Q: A methionine lies among the tyrosines and charged side chains of a mostly helical site on PaREP5ab, from Pyrobaculum. How does a 63-residue minibinder sit there?

The target sequence is: MLKGSLKTAVPYVQSKYYTEEVRRRLIALLDKEIKDYTWDDVAELERIAEAIYNEYIETGMEDLLDYYPKLMTYIAVVRGLIRRREMEKKTQGGAVV

The starting binder is: MAEERRREEARAVLREIFRRFGLPESLEEVEEELAYVHRRLGGDEARYELALEVLREVWEELR

Predicted complex (target, then binder):
């Protein structure tokens, strides 16, 4: 039986906070159109920004610190646009029944 | 200086954000959202101050 050999081949992830999975999520979120952003997406972006900062603290990688304020500003803009969209949605009513 | 290059890069990124999403009608609203994000994330004060300065500069440039 070969099941033991498949387990020993599993690659080890080295990043503590800003992992490859987190990076893929960031790229996917940044590809979304403004009309498709939700508050869950905002919360995820905020967690990713926190992961980037924590990885900078652990590793000293200046590229992470340079990126951090750009992402903060992006999140702030997205939050503002979602709030305006919600106000407009209230006045349009959800008339589709 | 490296600081000035970082500031110029941050301006370029923000111009692109505003081009893609439109210039906010209220600078104060975006400043409030940025302050909220900073408090929530608990990050570096110097980086928050940089982001705020860049926000003001680019908004005034494009308004």
């Amino acid at each position: 039986m070969l099941k033991g050999s498949l387990k020993t081949a599993v690659p080890y992830v080295q990043s503590k906070y800003y992992t490859e999975e987190v990076r893929r999520r960031l790229i996917a979120l940044l590809d979304k159109e403004i009309k498709d952003y939700t508050w869950d997406d905002v919360a995820e972006l905020e967690r990713i920004a926190e992961a980037i900062y924590n990885e900078y603290i652990e590793t000293g990688m200046e590229d992470l610190l340079d990126y951090y304020p750009k992402l903060m500003t992006y999140i702030a803009v997205v939050r503002g646009l979602i709030r305006r969209r919600e106000m407009e949605k209230k006045t349009q009513g959800g008339a589709v029944v | 200086m490296a600081e000035e290059r970082r500031r110029e890069e941050a301006r370029a990124v923000l111009r692109e954000i505003f081009r893609r999403f439109g210039l906010p009608e209220s600078l104060e609203e975006v400043e409030e959202e940025l302050a909220y994000v900073h408090r929530r994330l608990g990050g570096d004060e110097a980086r928050y101050e940089l982001a705020l300065e860049v926000l003001r500069e680019v908004w005034e440039e494009l308004r």

A: Binder helix 2 covers that methionine, Met72, with Leu34, Val37 and His38, and forms salt bridges on either side. Helix 1 runs along the target from Asp66 to Leu81, while helix 3 reaches the target's Leu65 and Pro69. All structures and effects described here come from computation, not experiment.

Q: What does F21G do in helix 1?

A: It is predicted to be damaging, so the starting design remains the current lead. Phe21 lies against the target's Ile34, Tyr74, Val77 and Leu81. Glycine only grazes Ile34 and Leu81, probably leaving this hydrophobic patch uncovered.

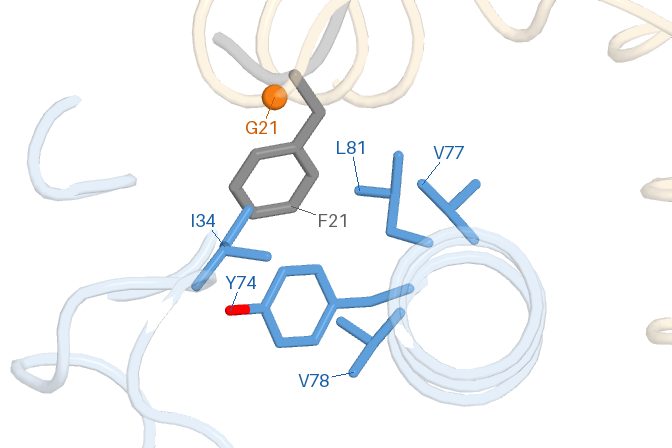
F21G, with the old residue gray, the new one orange, and target residues including Ile34, Tyr74 and Leu81 blue. In every panel, a dashed line is a polar contact in that particular model; some don't hold up in repeat predictions, and the text doesn't count them.

Q: And A10L, earlier in that helix?

A: The modelled interaction gets stronger, and this mutant becomes the current lead. Alanine hardly reaches the target's Lys70, whereas leucine rests on both Pro69 and Lys70, whose ring and long stem offer nonpolar surface. Binder Tyr48 also gains contact with target Met72.

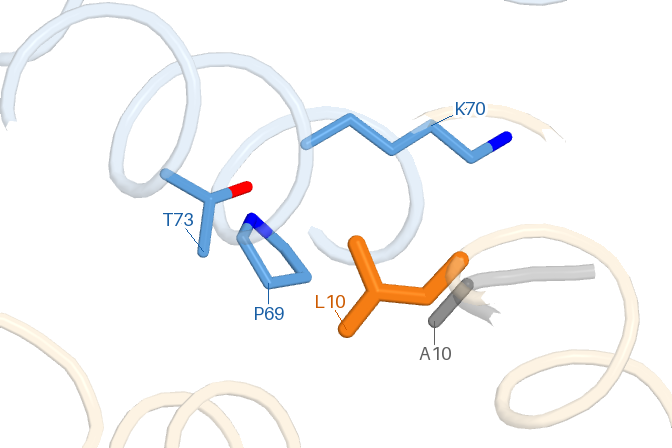
A10L beside target Pro69, Lys70 and Thr73.

Q: What about R20K, also in helix 1?

A: It is predicted to be tolerated, with no real gain, and is not kept. Arg20 touches the target's Met1 and Leu2 and hydrogen-bonds to the backbone of Leu30 and Lys32. Lysine retains only the Leu30 bond, suggesting the rest adds little here.

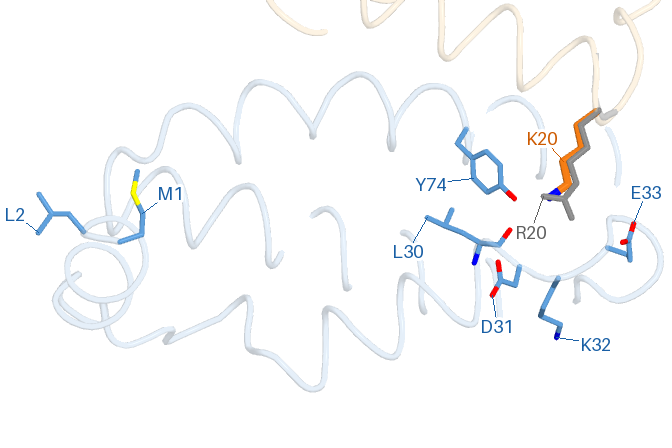
R20K with target Met1, Leu2, Leu30 and Lys32.

Q: How do R20D, D44P and A51Y fare together?

A: They are expected to hurt badly. Asp20 trades the arginine's contacts for target Ile34 and sits near the target's Glu33, a like charge. In the loop, Pro44 loses the aspartate's contacts with target Tyr53 and Leu65, while Tyr51 in helix 3 just brushes target Thr73. The binder shifts, and no single change can be blamed.

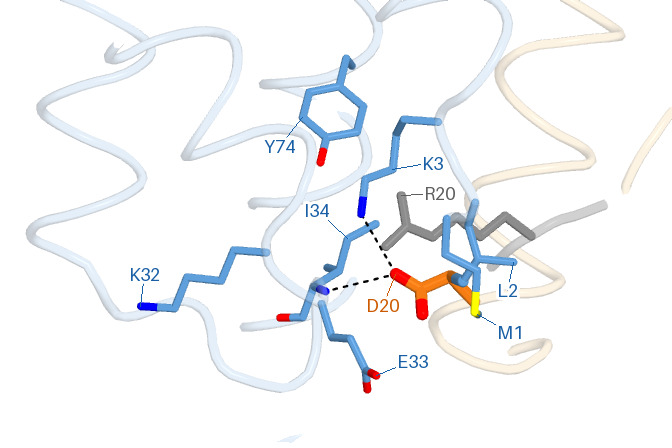
R20D near target Lys32, Glu33 and Ile34.

Q: What about R6V and E16A in helix 1, with L34M in helix 2?

A: The predicted effect is strongly negative. Val6 still touches target Asp66 but cannot form the arginine's salt bridge. Ala16 loses hydrogen bonds to the backbone of target Gly4 and Ser5, and Met34 keeps target Ala76 but lets go of Met72 and Thr73. Any of these losses could contribute.

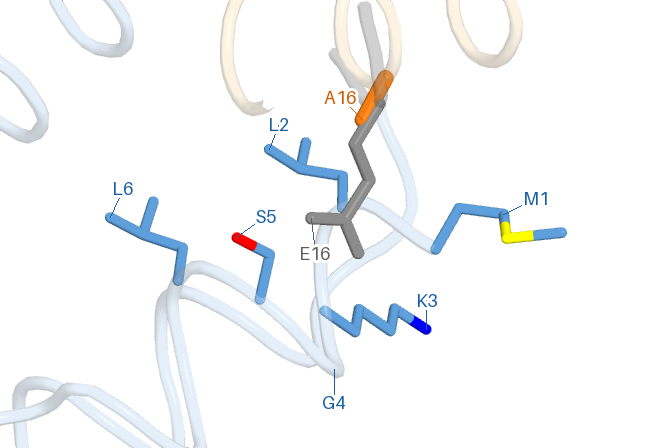
E16A alongside target Leu2, Gly4 and Ser5.

Q: Suppose L10A is paired with A12E?

A: The modelled interaction gets much weaker. Restoring alanine removes the packing on target Pro69 and Lys70, consistent with leucine's earlier benefit. Binder position 12 only skims target Ser5 either way, so the contacts do not reveal its share.

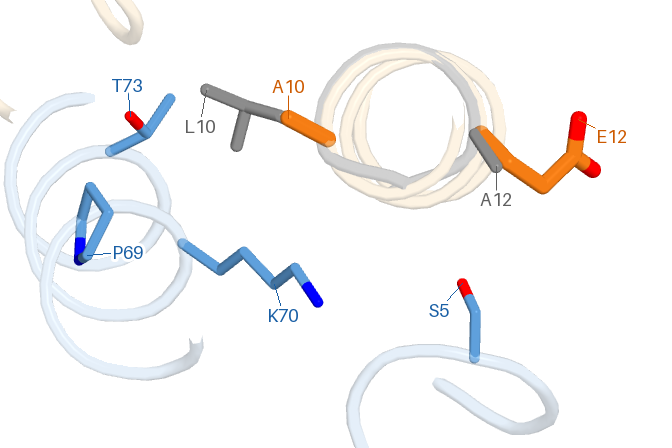
L10A and A12E with target Ser5, Pro69 and Lys70.

Q: What happens with V13Y and L14M in helix 1, plus E49R in helix 3?

A: This mutant is predicted to stabilize the complex and becomes the current lead, with Leu10 retained. Met14 settles on target Thr73, which leucine scarcely reaches. Tyr13 keeps the valine's contact with target Lys70, though not Leu6, and position 49 has no lasting contact before or after. Binder Ile17 and Phe21 also gain packing, so helix 1 may fit more closely, but the credit cannot be divided.

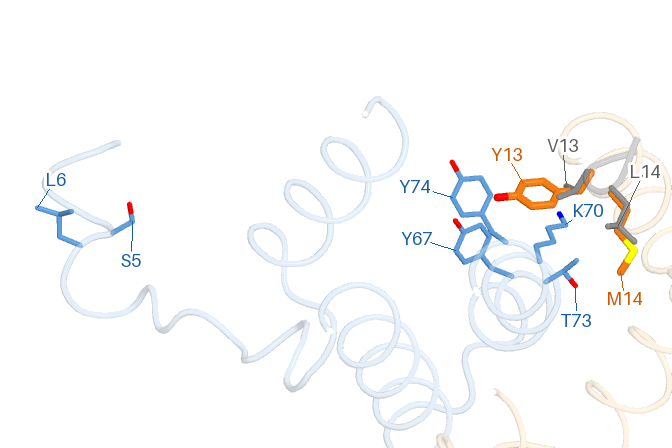
V13Y and L14M near target Tyr67, Lys70 and Thr73.

Q: And R40A and L41E in helix 2, with R47E in helix 3?

A: They are predicted to be very damaging, and the binder can no longer be placed reliably. In the current lead, Arg40 and Arg47 pair with target Glu46 and Asp66, while Leu41 lies against target Glu46, Glu50 and Tyr68. Removing positive charges and adding negative ones probably makes this acidic surface repel the binder.

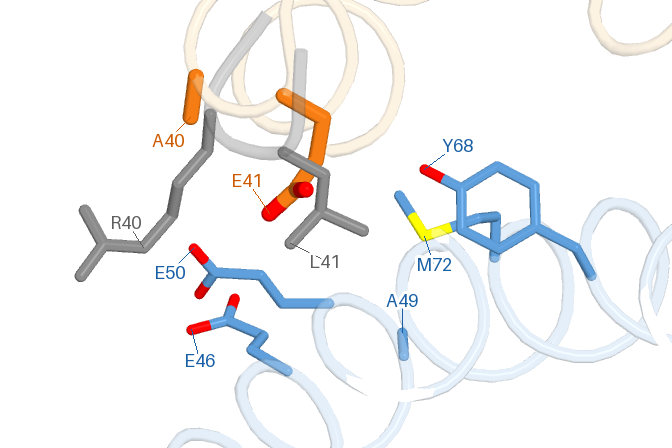
L41E and R40A with target Glu46, Glu50 and Tyr68.

Q: What do Y13R, Y36R and Y48I do, one in each helix?

A: They are predicted to destabilize the complex greatly. Tyr36 rests on target Arg79, whereas Arg36 brings a like charge close to both Arg79 and Arg83. Ile48 loses target Met72, Arg13 still touches target Lys70, and the binder moves. Repulsion is plausible, though not isolated.

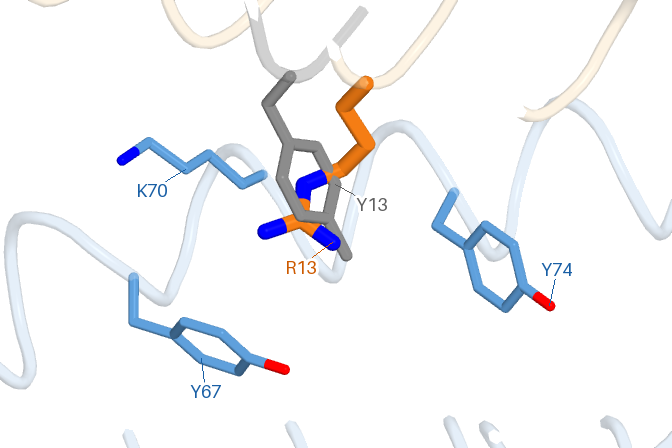
Y13R beside target Tyr67, Lys70 and Tyr74.

Q: How about R20I alone?

A: The predicted effect is about neutral, and the current lead stays. Isoleucine has only glancing contact with target Ile34, where arginine packs, so that contact seems dispensable.

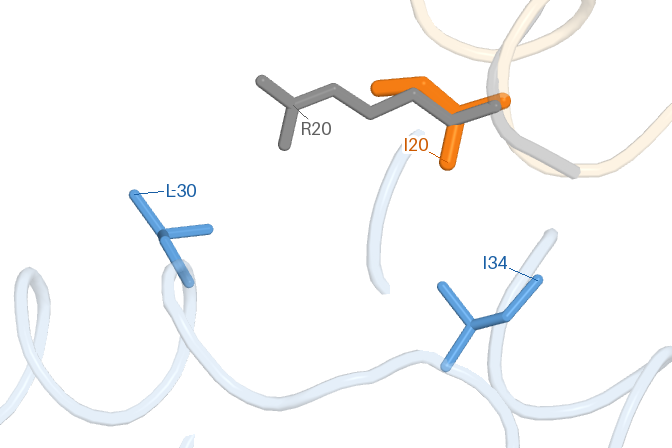
R20I with target Leu30 and Ile34.

Q: And Y13R combined with D44R?

A: The pair is expected to hurt severely, leaving no dependable model of the complex. In the current lead, Tyr13 lies on target Lys70, and Asp44 on target Tyr53 and Leu65. Arginine beside that lysine may be unfavorable, but the loop change could matter as much.

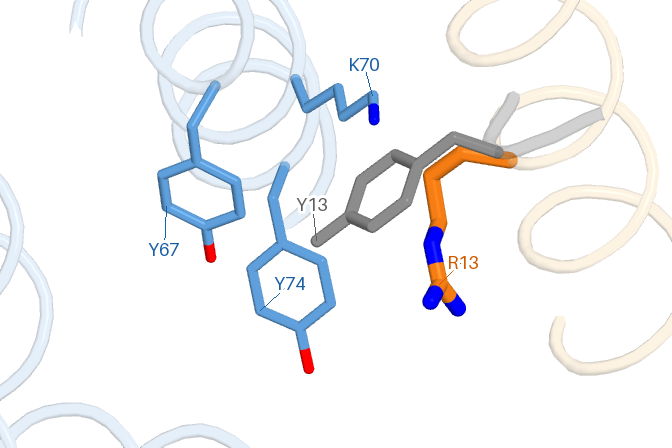
Y13R laid onto the earlier design's pose, near target Tyr67, Lys70 and Tyr74.

Q: What does I17S do in helix 1?

A: The modelled interaction becomes far weaker. Ile17 sits against the target's Thr73, Tyr74 and Val77, while serine holds no stable contact. Nearby binder Phe21 loses target Tyr37 and Val78 too. A small polar group apparently cannot fill this largely nonpolar spot.

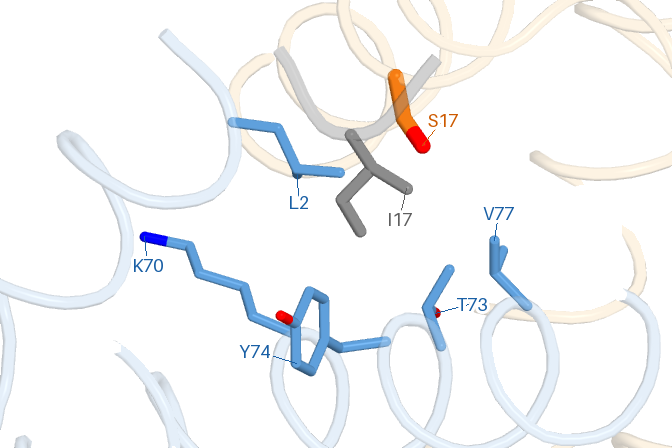
I17S facing target Thr73, Tyr74 and Val77.

Q: What about Y13M by itself?

A: It is predicted to be highly damaging. Methionine touches target Lys70 just as tyrosine does, so that contact does not explain it. Binder Ile17, Phe21 and Asp44 all lose some packing, hinting that the ring helps seat the wider interface.

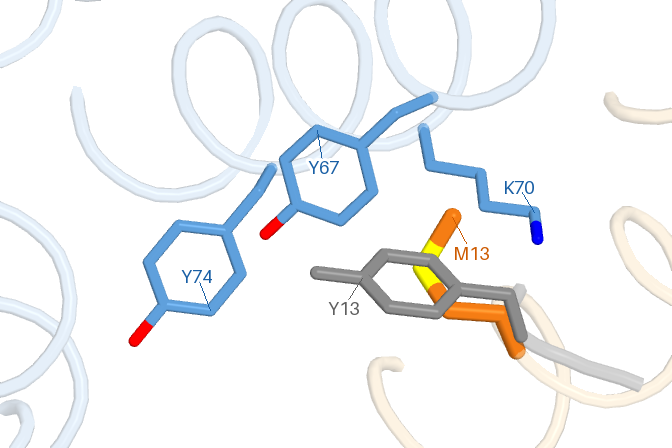
Y13M next to target Tyr67, Lys70 and Tyr74.

Q: How does a mutant with R20I, F21I and L41V fare?

A: Its predicted effect is negative. Ile21 keeps target Ile34, Tyr74 and Val77 but misses Tyr37, Val78 and Leu81. Val41 trades target Glu46 for Ala49 and Met72, and Ile20 adds target Lys3 and Leu6. Since R20I alone is tolerated, the smaller side chains at 21 and 41 are likelier causes.

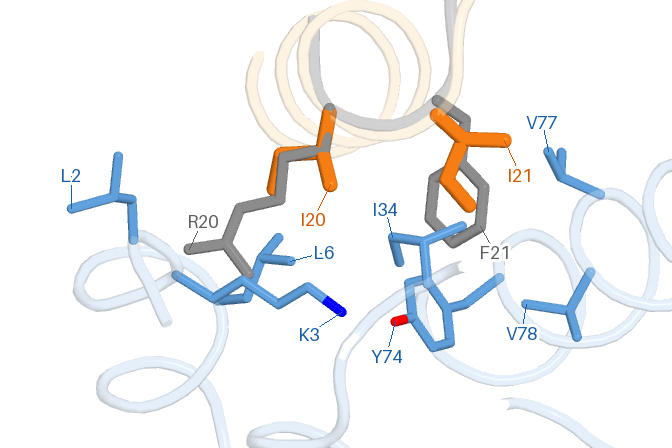
F21I and R20I with target Ile34, Tyr74, Val77 and Val78.

Q: And M1S together with R20K?

A: This is predicted to be advantageous, and both changes join the current lead. Where arginine only packs against target Ile34, Lys20 also hydrogen-bonds to target Tyr37, Tyr74 and the backbone of Leu30 and Lys32. Binder Tyr13 gains a hydrogen bond to target Tyr67, while the binder's first residue makes no consistent contact either way. The new bonds may explain the gain, but R20K alone is neutral in the earlier background, so Ser1 or the intervening changes may matter.

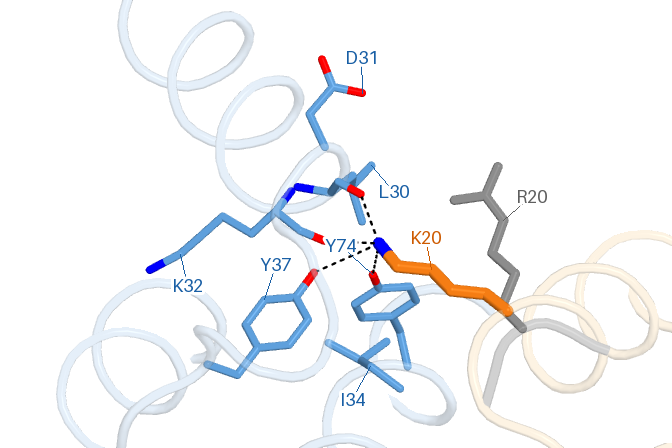
R20K among target Leu30, Lys32, Ile34, Tyr37 and Tyr74.

Q: What follows from R40N, G43W and A51Y?

A: They are predicted to destabilize the complex sharply. Asn40 loses the salt bridge to target Glu46. Trp43, in the loop, and Tyr51 replace small residues at the fringe of contact, and both meet target Pro69. The binder shifts and its Leu10 leaves target Pro69 and Lys70, so the added bulk may displace existing packing.

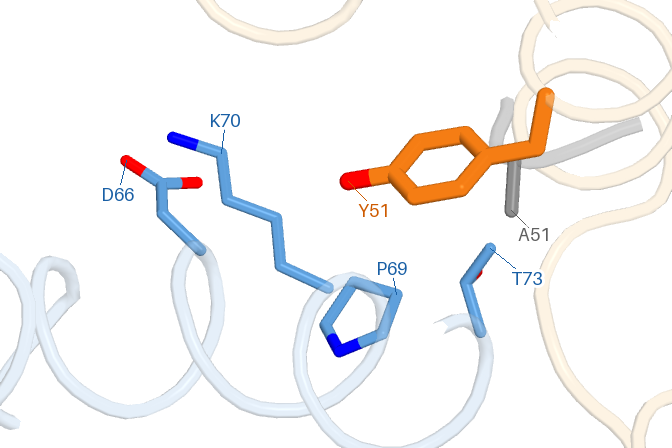
A51Y near target Asp66, Pro69, Lys70 and Thr73.

Q: What does E33W do in helix 2?

A: It is expected to hurt greatly, with no trustworthy placement of the binder. Binder Glu33 fits against target Ala76, Arg79 and Gly80 and forms salt bridges with Arg79 and Arg83. Tryptophan removes the complementary charge and may be too large.

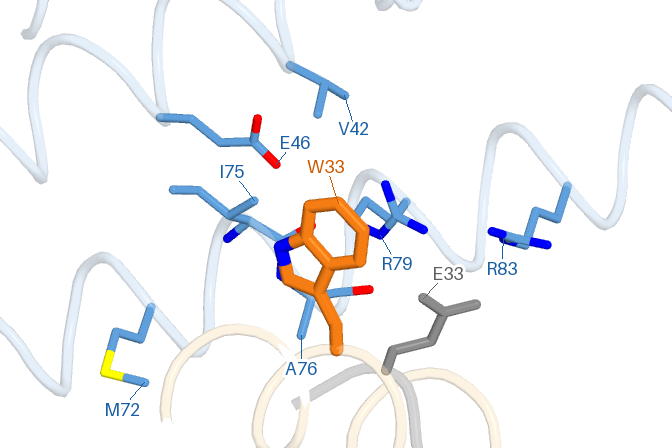
E33W laid onto the earlier design's pose, with target Ala76, Arg79 and Arg83.

Q: Which design is best overall?

A: The one carrying M1S, A10L, V13Y, L14M, R20K and E49R. It is predicted to be far better than the start, with a confidently modelled interface.

Its sequence is: SAEERRREELRAYMREIFRKFGLPESLEEVEEELAYVHRRLGGDEARYRLALEVLREVWEELR

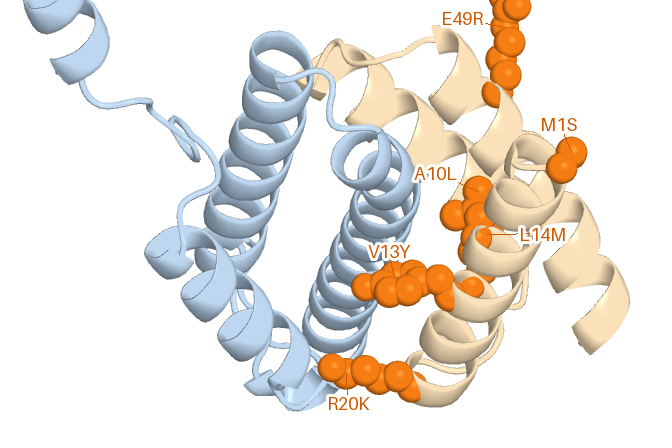
The whole final complex, target pale blue and binder pale orange, with side chains that differ from the start as orange spheres.

Q: So what does this target want from a binder?

A: The predictions favor a substantial hydrophobic face on helix 1: Leu10 on target Pro69 and Lys70, aromatic Tyr13 by target Tyr67, and Ile17 and Phe21 over the patch around target Tyr74 and Val77. Met14 extends this face, though its contribution is not isolated. Binder position 20 is more permissive, with lysine offering hydrogen bonds in the final background.

Elsewhere they favor complementary charges: binder Glu33 against target Arg79 and Arg83 and, judging from combined changes, binder Arg40 and Arg47 against target Glu46, Glu62 and Asp66. Between these, the best model keeps target Met72 covered by binder Leu34, Val37, His38 and Tyr48. The predictions argue against shrinking the hydrophobic anchors or replacing Tyr13 and, less directly, against placing like charges together or crowding target Pro69 with large rings.